# Nanobody variants against a RiboL-PSP-HEPN domain-containing protein

The target was a RiboL-PSP-HEPN domain-containing protein from Actinomycetes.

Target sequence: MAIAHPQTRQFESFVRNLSYARKMVRAGQALEVLSPKGIDTADFYRAAWVQSIAALEHWVQEEVLRRVAEEAAKDDPDMPRKLRDYPLPLHCVEQVQRGDTTTAEVVAERVRQDIARQTLQNPDAIAKVMALVTDVKVWREGAKWVNRWNQYRTSYDEKRLRGQYVLLLRRRNQIAHDADLIDGDLKQRRPIGEPDVTDALNWIERIALALAYALEGDASKPPAHPIPAPALTENSEAQVEINQASTE

Starting nanobody, numbered sequentially rather than by an antibody scheme: QVQLQESGGGLVQPGGSLRLSCAASGFTFSRYHMSWVRQAPEKGLEWVSTITTDGQIMYYKDSVKGRFTVSRDNAKNTLYLQMNSLKPEDAAQYYCARLKGAMDYDDLSQIDLRGQGTQVTVSS

Structure prediction before any mutation:
């Protein structure tokens, strides 16, 4: 099923970063046919798996930062509670009182610094960061979107959707931290095939879309489109590259 | 000829164990996710378990989790289901199923090949 992508620069960057992982998969497939010496072509699949999760992680961070900046710039009391309650050191408050900066600038910068220190390596970490910009339960609402896209042939709930992401992370951690060796084996690595990594990349894309749609808070609407001079430039460049590949 | 052939069913007492096998032939087994599904008399087909092509991720129906273990040997083109602590409600005809593509691991509409099945009976 074709799902409309958010038109933000942040989601376009996610799609681009995921495309690099998909190209790694295609390279691995091509190399399997050639059977090259000294290359375990499954390493391209391992690399793509790791990259796909990094792409999602980066998108979540950038999307939250964009929305924090937008909310902090508003003179509006409807800001989500966790952003309204965001702690500031006393010296930041003093700077605002002196007129050296604005509350919006201080809040946005503190959030940026705090997010930069975090790893978004589990579903709870993602939910906590997104709670700065929405009161919506993003994993619960995302699961509803997944069922809608599947024409309700599936009954995903919050637990099942979070669990799927945990499984993807577990495999990434085995690749990144255990050299992908089978438990208790110093030589044999876990097998990985092209269909498995392709499903993983498709799942990461589905999760990104589910979270993006959950952030809009209305399962019947596509996410809002960005208002971007830079996004128009990027769309033009991507369109030119796609057309050149198609005509080849 | 594309085929799936299940074996290993039988009669067991409650709390007993069985190991089902499914021999695949006529297609590239290692490129497909595989499932076990079951059907009790006068009931619909029920999903039991799914295993990914590389054998690294396994999914289970909640009522069998912890008791059943799915595995595969791609070198032998064989799918397995180890069933422990069997209960009367596990009694059914068990089928090995090939999935045509399945991010949604319990979606029965993704089955494009199924064997003839093997009967599991749990006496009470």
């Amino acid at each position: 099923m074709a799902i409309a992508h958010p038109q933000t620069r942040q989601f376009e960057s996610f799609v681009r970063n995921l495309s690099y992982a998909r190209k790694m998969v295609r390279a691995g497939q091509a190399l399997e046919v050639l059977s090259p010496k000294g290359i375990d072509t499954a390493d391209f699949y391992r690399a793509a798996w790791v990259q796909s999760i990094a792409a999602l992680e980066h998108w979540v961070q950038e999307e939250v930062l964009r929305r924090v900046a937008e909310e902090a710039a508003k003179d509006d009391p409807d800001m989500p509670r966790k952003l309204r309650d965001y702690p500031l050191p006393l010296h930041c408050v003093e700077q605002v009182q002196r007129g050296d900066t604005t509350t919006a600038e201080v809040v946005a910068e503190r959030v940026r610094q705090d997010i930069a220190r975090q790893t978004l390596q589990n579903p709870d970490a993602i939910a906590k960061v997104m709670a700065l910009v929405t009161d919506v339960k993003v994993w619960r609402e995302g699961a509803k979107w997944v069922n809608r896209w599947n024409q309700y042939r599936t009954s995903y709930d919050e637990k099942r959707l979070r669990g799927q992401y945990v499984l993807l992370l577990r495999r990434r951690n085995q690749i990144a931290h255990d050299a992908d060796l089978i438990d208790g084996d110093l030589k044999q690595r876990r097998p990985i095939g092209e269909p498995d990594v392709t499903d993983a990349l498709n799942w990461i894309e589905r999760i990104a879309l589910a979270l993006a749609y959950a952030l809009e808070g209305d399962a019947s609407k596509p996410p809002a489109h960005p208002i971007p001079a830079p996004a128009l430039t990027e769309n033009s460049e991507a369109q030119v590259e796609i057309n050149q590949a198609s005509t080849e | 000829q594309v085929q799936l052939q299940e074996s290993g069913g039988g009669l067991v007492q409650p709390g007993g164990s069985l190991r089902l096998s499914c021999a695949a032939s006529g297609f590239t087994f290692s490129r497909y996710h595989m499932s076990w599904v079951r059907q009790a008399p006068e009931k619909g087909l029920e999903w039991v378990s799914t295993i990914t092509t590389d054998g690294q991720i396994m999914y289970y129906k909640d009522s069998v989790k912890g008791r059943f273990t799915v595995s595969r040997d791609n070198a032998k083109n064989t799918l397995y289901l180890q069933m422990n602590s069997l209960k009367p409600e596990d009694a059914a005809q068990y089928y090995c199923a090939r999935l045509k593509g399945a991010m949604d691991y319990d979606d029965l509409s993704q089955i494009d090949l199924r064997g003839q099945g093997t009967q599991v009976t749990v006496s009470s």

All structures and effects described here were predicted computationally, and none was checked by experiment.

## 1. T53L and D104Y

The first candidate introduced T53L and D104Y into the binder. T53 in CDR2 had rested on target P195 and hydrogen-bonded to D196, while D104 in CDR3 had hydrogen-bonded to target N150 and Y156 and formed a salt bridge with R206. The pair was predicted to impair binding severely. No reliable complex emerged, possibly because both bulkier side chains disrupted closely fitted polar contacts.

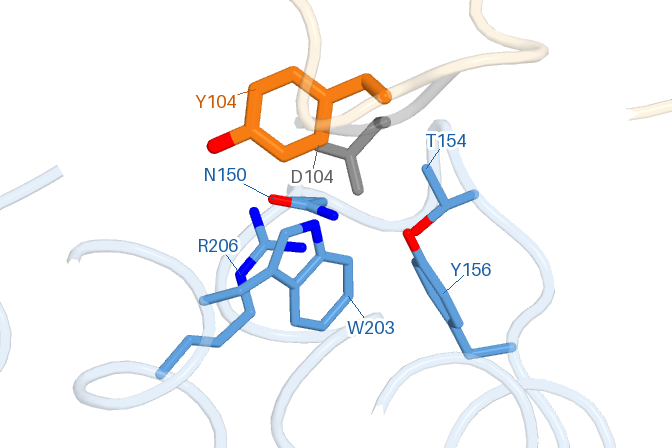
D104Y overlaid on the earlier pose near target N150, Y156 and R206, with the old side chain gray, the new one orange and target residues blue. The close-ups each come from a single predicted structure, whose polar contacts are dashed; the description keeps to bonds found in a majority of the models.

## 2. D106N and D107P

D106N and D107P replaced CDR3 aspartates that had formed salt bridges with target R160 and R153, respectively. Predicted binding was greatly impaired relative to the start. The binder's placement was uncertain, but losing two negative charges beside these arginines was a plausible cause, and proline may also have distorted the loop.

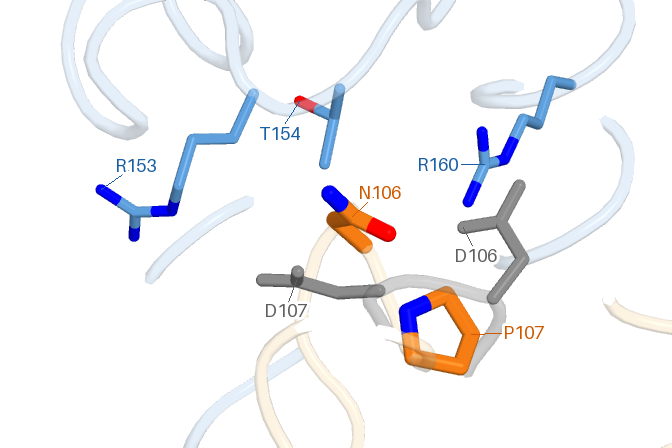
D106N and D107P overlaid on the earlier pose near target R153 and R160.

## 3. T53R and D54K

T53R and D54K made two CDR2 positions basic. Both original residues had hydrogen-bonded to target D196, and binder D54 had also lain against target P191 and I192. This candidate was predicted to impair binding sharply and had no dependable pose. Although it removed an acid from beside target D196, the long replacements may not have fitted.

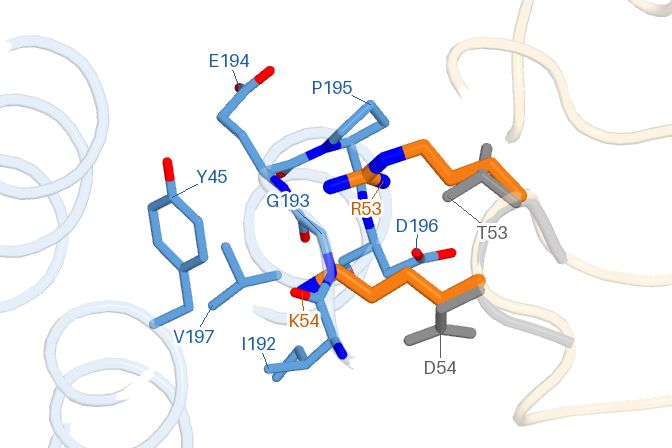
T53R and D54K overlaid on the earlier pose near target I192, P195 and D196.

## 4. Y59F and D106W

Y59F removed the hydroxyl from a CDR2 tyrosine that had hydrogen-bonded to target Q164 and touched L167, while D106W replaced the acidic partner of target R160. Together they were predicted to impair binding, leaving the start as the running best. In a different pose, F59 met target G163 and L167, and W106 lay against target Y156 and R160. This packing apparently did not compensate for the lost polar bonds.

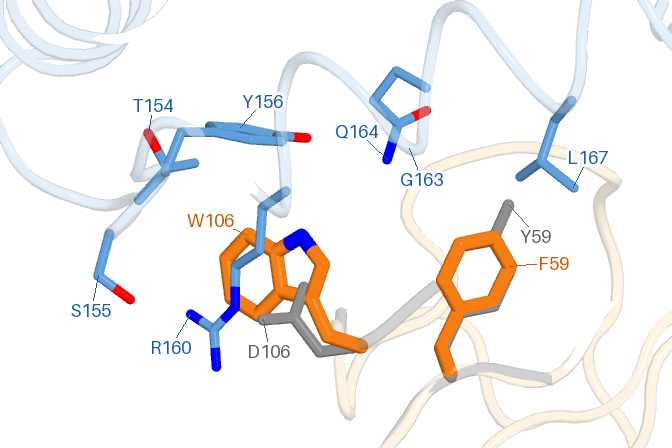
Y59F and D106W near target Y156, R160 and L167, with the old binder overlaid on the new pose.

## 5. T53S and Q56W

T53S trimmed the CDR2 residue beside target P195 and D196, and Q56W enlarged the one touching target R190 and P191. The combination was predicted to improve binding and became the running best. In a shifted pose, S53 kept a hydrogen bond to target D196, while W56 contacted target R190, I242 and N243, bonding backbone to backbone with the last. Binder H33 also reached target P195, and the backbone of binder M103 bonded to target Y156. The broader contact may have helped, although neither mutation was tested alone.

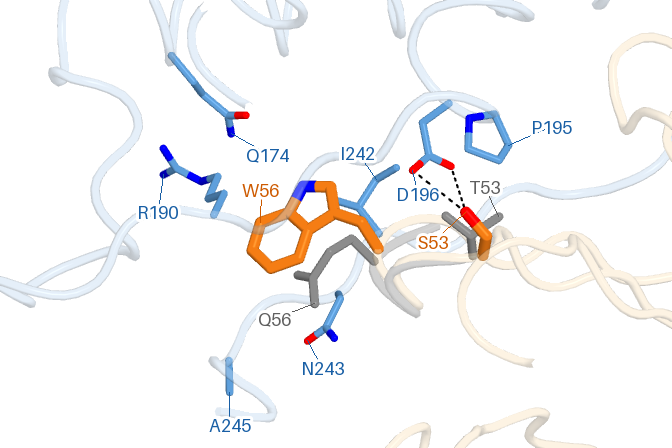
T53S and Q56W near target R190, D196, I242 and N243, with the old binder overlaid on the new pose.

## 6. W56Q and G101M

W56Q reverted the tryptophan lying against target R190, I242 and N243, and G101M added a side chain where CDR3 had grazed target D199. Binding was predicted to improve, so the running best now carried S53, Q56 and M101. The pose shifted, with Q56 touching target P191 and binder R31 reaching target P195. M101 had no persistent partner on the target, and the contacts did not readily explain the gain.

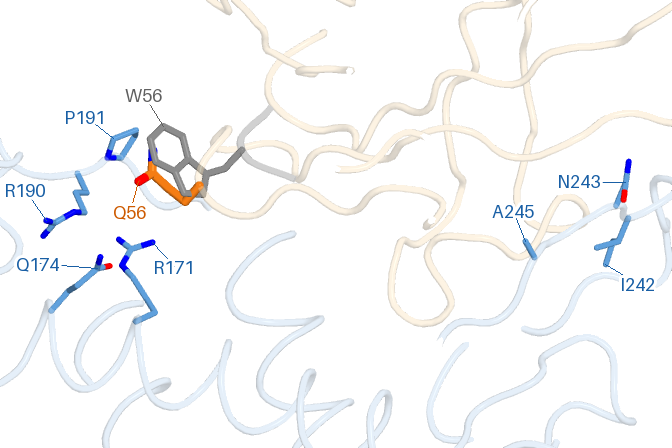
W56Q near target R190, P191, I242 and N243.

## 7. M103A and D104N

M103A shortened a CDR3 methionine nestled against target D199, N202, W203 and R206, while D104N neutralized the aspartate paired with target R206. A large impairment of binding was predicted. The complex could not be modelled reliably, but the combined loss of packing and charge around one arginine offered a likely explanation.

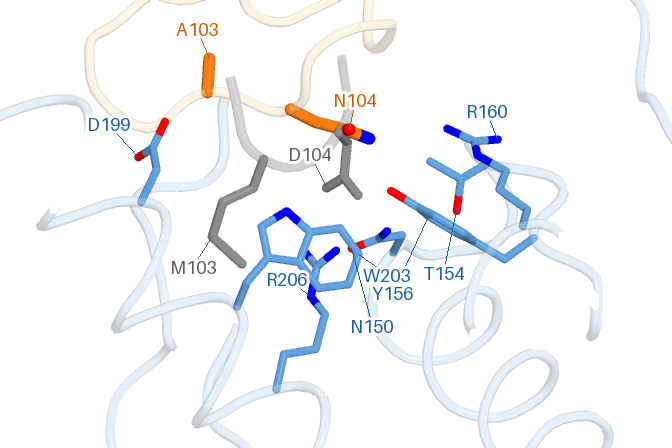
M103A and D104N overlaid on the earlier pose near target Y156, W203 and R206.

## 8. Y59S and M103Y

Y59S removed the ring contacting target Q164 and L167, and M103Y replaced the methionine beside target W203 and R206. These mutations were predicted to impair binding markedly. After a shift in pose, S59 made no lasting contact, while Y103 still touched target D199, N202 and W203 but no longer R206. Reduced packing at either site could have been responsible.

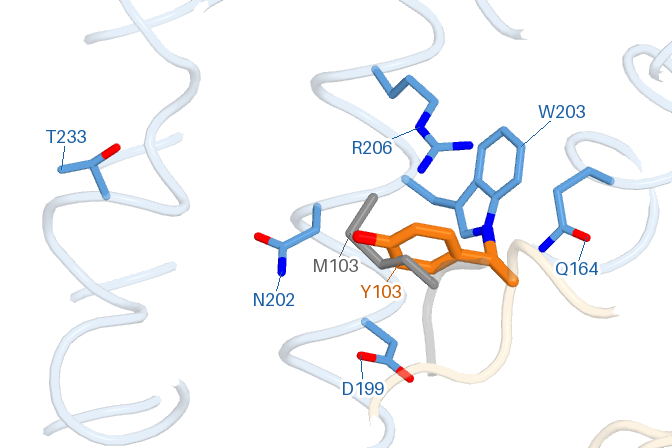
M103Y near target D199, N202, W203 and R206.

## 9. I57F and M103G

I57F enlarged a CDR2 residue resting on target L167, and M103G removed the side chain lying against target W203 and its neighbors. Predicted binding was heavily impaired, with no trustworthy pose. Glycine probably sacrificed packing and loosened CDR3, though crowding by phenylalanine could also have contributed.

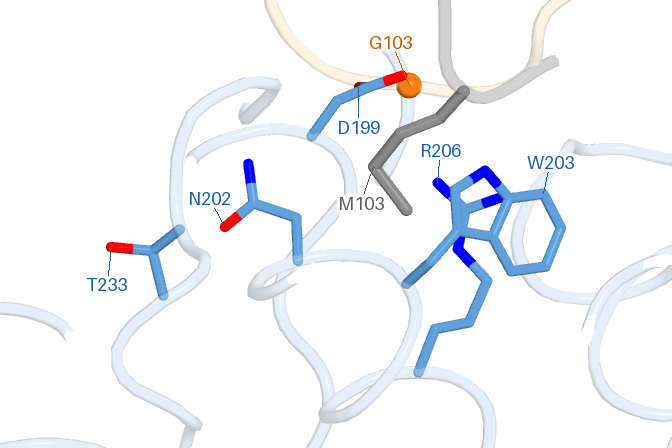
M103G near target D199, N202, W203 and R206.

## 10. M101G and D104N

M101G reverted a CDR3 residue without a stable target contact, and D104N altered the aspartate bonded to target N150, Y156 and R206. The pair was predicted to impair binding strongly, and the binder's position was unresolved. Because earlier designs had tolerated G101, suspicion fell mainly on asparagine, which can hydrogen-bond but cannot form a salt bridge. Its effect was not isolated, however.

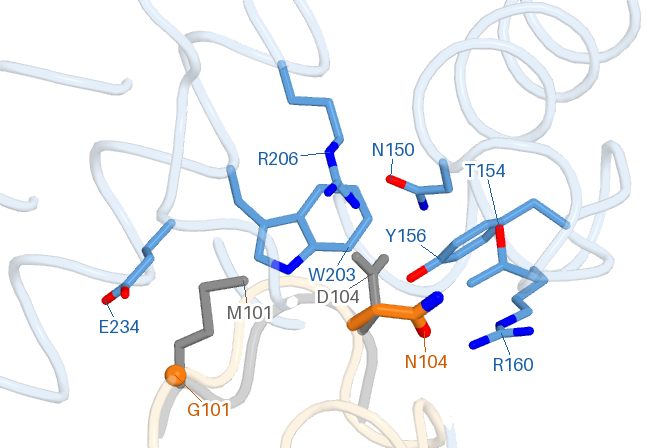
M101G and D104N overlaid on the earlier pose near target N150, Y156 and R206.

## 11. S53E and D106I

S53E replaced the serine hydrogen-bonded to target D196, and D106I replaced the aspartate paired with target R160. The prediction was for severely impaired binding. No credible arrangement was found; glutamate may have been repelled by target D196, while isoleucine offered the arginine no countercharge.

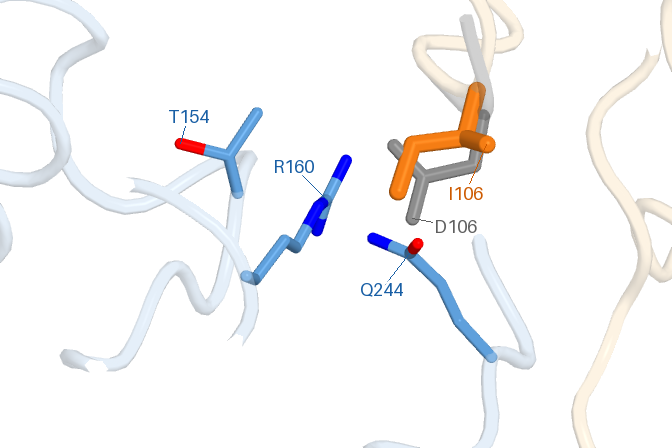
D106I overlaid on the earlier pose near target T154 and R160.

## 12. T52E and K100P

T52E in CDR2 and K100P in CDR3 changed residues that had only brushed target D196 and S236, respectively. They were predicted to impair binding greatly and left the pose uncertain. Such marginal contacts explained little, but an extra acid near target D196 or a proline constraining CDR3 could have disturbed neighboring interactions.

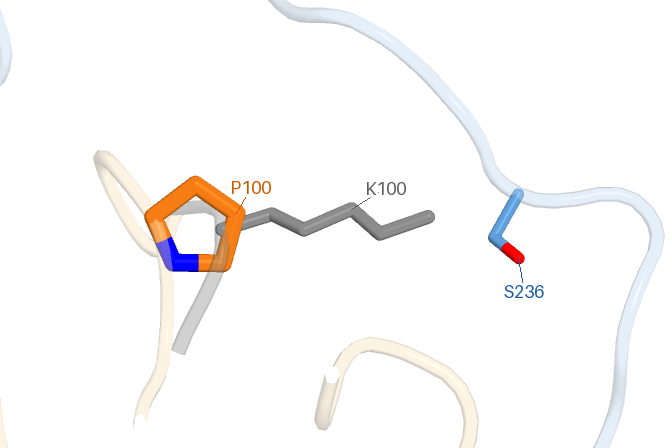
K100P overlaid on the earlier pose near target S236.

## 13. R31P and L108I

R31P replaced the CDR1 arginine that had formed a salt bridge with target E194 and touched P195. L108I changed a CDR3 residue with no regular target partner. Binding was predicted to be sharply impaired, and no well-defined complex resulted. Loss of the salt bridge or strain from proline seemed likely, although an indirect effect of I108 remained possible.

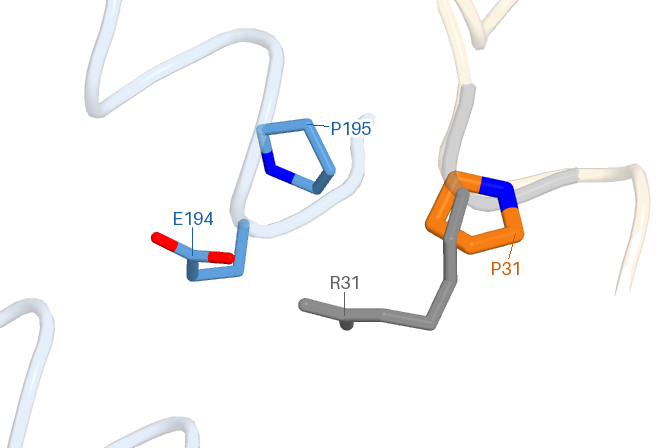
R31P overlaid on the earlier pose near target E194 and P195.

## 14. R31L and Y59L

R31L and Y59L substituted leucine for the arginine paired with target E194 and the tyrosine contacting target Q164 and L167. This candidate was predicted to impair binding severely. Its contacts could not be assigned, but leucine could supply neither the arginine's charge nor the tyrosine's hydroxyl, suggesting that hydrophobic bulk was insufficient at one or both sites.

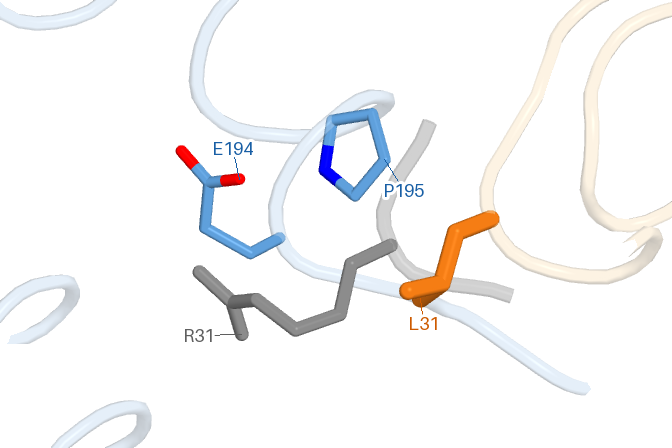
R31L near target E194 and P195.

## 15. D104E and Y105P

D104E lengthened the acid bonded to target N150, Y156 and R206, while Y105P removed a CDR3 tyrosine that had lain against and hydrogen-bonded to target R160. The mutations were predicted to impair binding. E104 preserved the aspartate's bonds, but P105 made no sustained contact, and the shifted pose lost a salt bridge between binder D54 and target R171. The contacts thus pointed more toward Y105P, without clearing D104E.

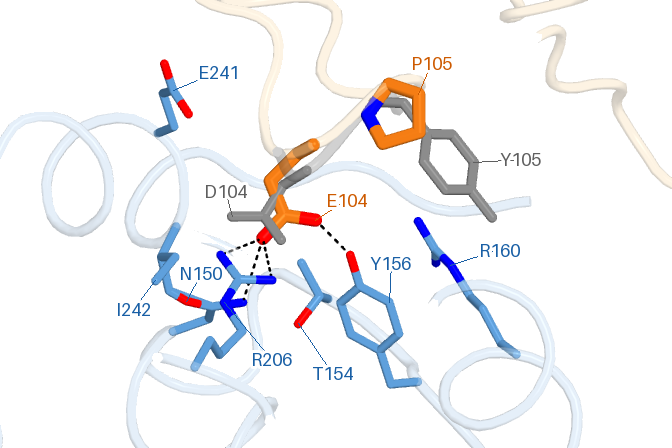
D104E and Y105P near target N150, Y156, R160 and R206.

## 16. M103W and D106Y

M103W and D106Y put aromatic rings in place of the methionine against target D199, N202, W203 and R206 and the aspartate paired with target R160. Predicted binding was greatly impaired, and candidate 6 remained the running best. In the shifted pose, W103 packed only against target N202 and R206, while Y106 contacted target T154, S155 and Y156. Binder Y105 lost target R160, and the salt bridge from binder D54 to target R171 broke, suggesting that accommodating the rings cost contacts elsewhere.

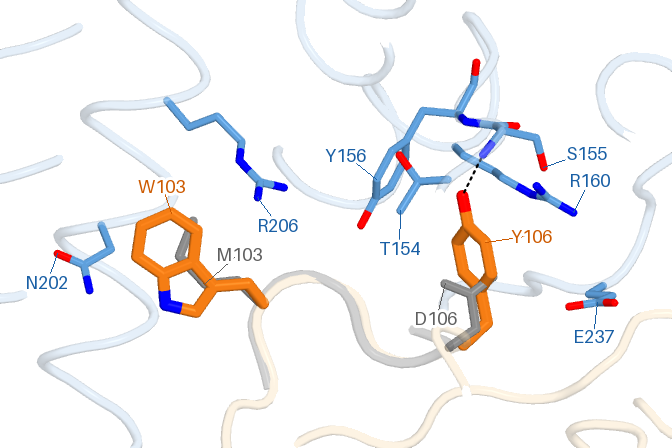
M103W and D106Y near target Y156, R160, N202 and R206.

## 17. Q56Y and M101H

Q56Y replaced the CDR2 glutamine touching target P191, and M101H replaced the CDR3 methionine that lacked a steady partner. The pair was predicted to improve binding and became the running best. With the pose shifted, Y56 lay against target R171, Q174, R190 and I242 and hydrogen-bonded to Q174. The backbones of binder G55 and Y56 bonded to target N243, and that of binder M58 to target E241. Framework W47 reached target A238, while binder R31 lost its contact with target P195. Since H101 only skimmed target D199, the expanded CDR2 interface seemed the likelier source of the gain, though the mutations were not separated.

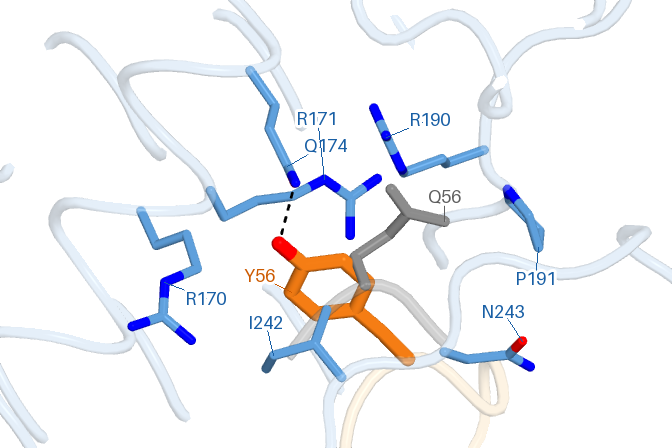
Q56Y near target R171, Q174, R190, I242 and N243.

## The best design and what the predictions favored

Candidate 17 was the best overall. It differed from the start by T53S, Q56Y and G101H, which together were predicted to improve binding greatly, and its interface was modelled with confidence.

Final sequence: QVQLQESGGGLVQPGGSLRLSCAASGFTFSRYHMSWVRQAPEKGLEWVSTITSDGYIMYYKDSVKGRFTVSRDNAKNTLYLQMNSLKPEDAAQYYCARLKHAMDYDDLSQIDLRGQGTQVTVSS

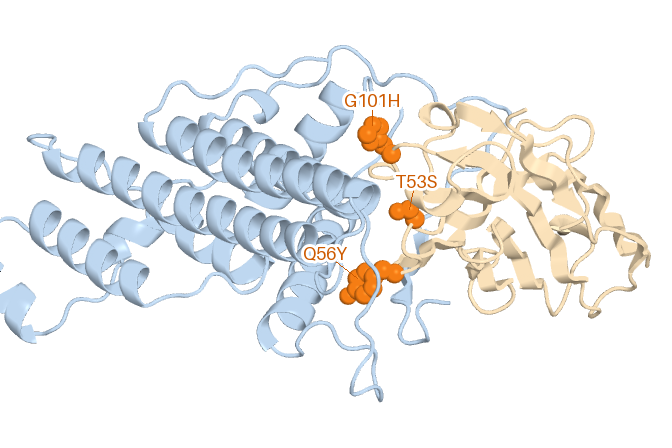
The final complex, with the target pale blue, the binder pale orange and side chains that differ from the start shown as orange spheres.

The predictions favored an acidic CDR3 facing the target's arginines, with binder D104, D106 and D107 paired with target R206, R160 and R153, respectively. Alongside these, a flexible methionine at binder position 103 suited the target helix around W203, and binder Y105 lay against target R160. In CDR1, R31 complemented target E194, and H33 hydrogen-bonded to target D199.

In CDR2, the predictions favored a small hydroxyl-bearing residue at 53 beside target D196, aspartate at 54 near target R171, and isoleucine at 57 and tyrosine at 59 against target L167. Positions 56 and 101 accepted several side chains. The best combination, tyrosine and histidine, came with backbone pairing of binder Y56, M58 and Y60 to target N243, E241 and Q239.

Because mutations came in pairs, individual preferences remained inferences. Within that limit, the predictions argued against neutralizing the CDR3 acids, replacing binder R31 or Y59, putting large or charged residues at 53, exchanging M103 for tiny or aromatic residues, and introducing proline into CDR1 or CDR3.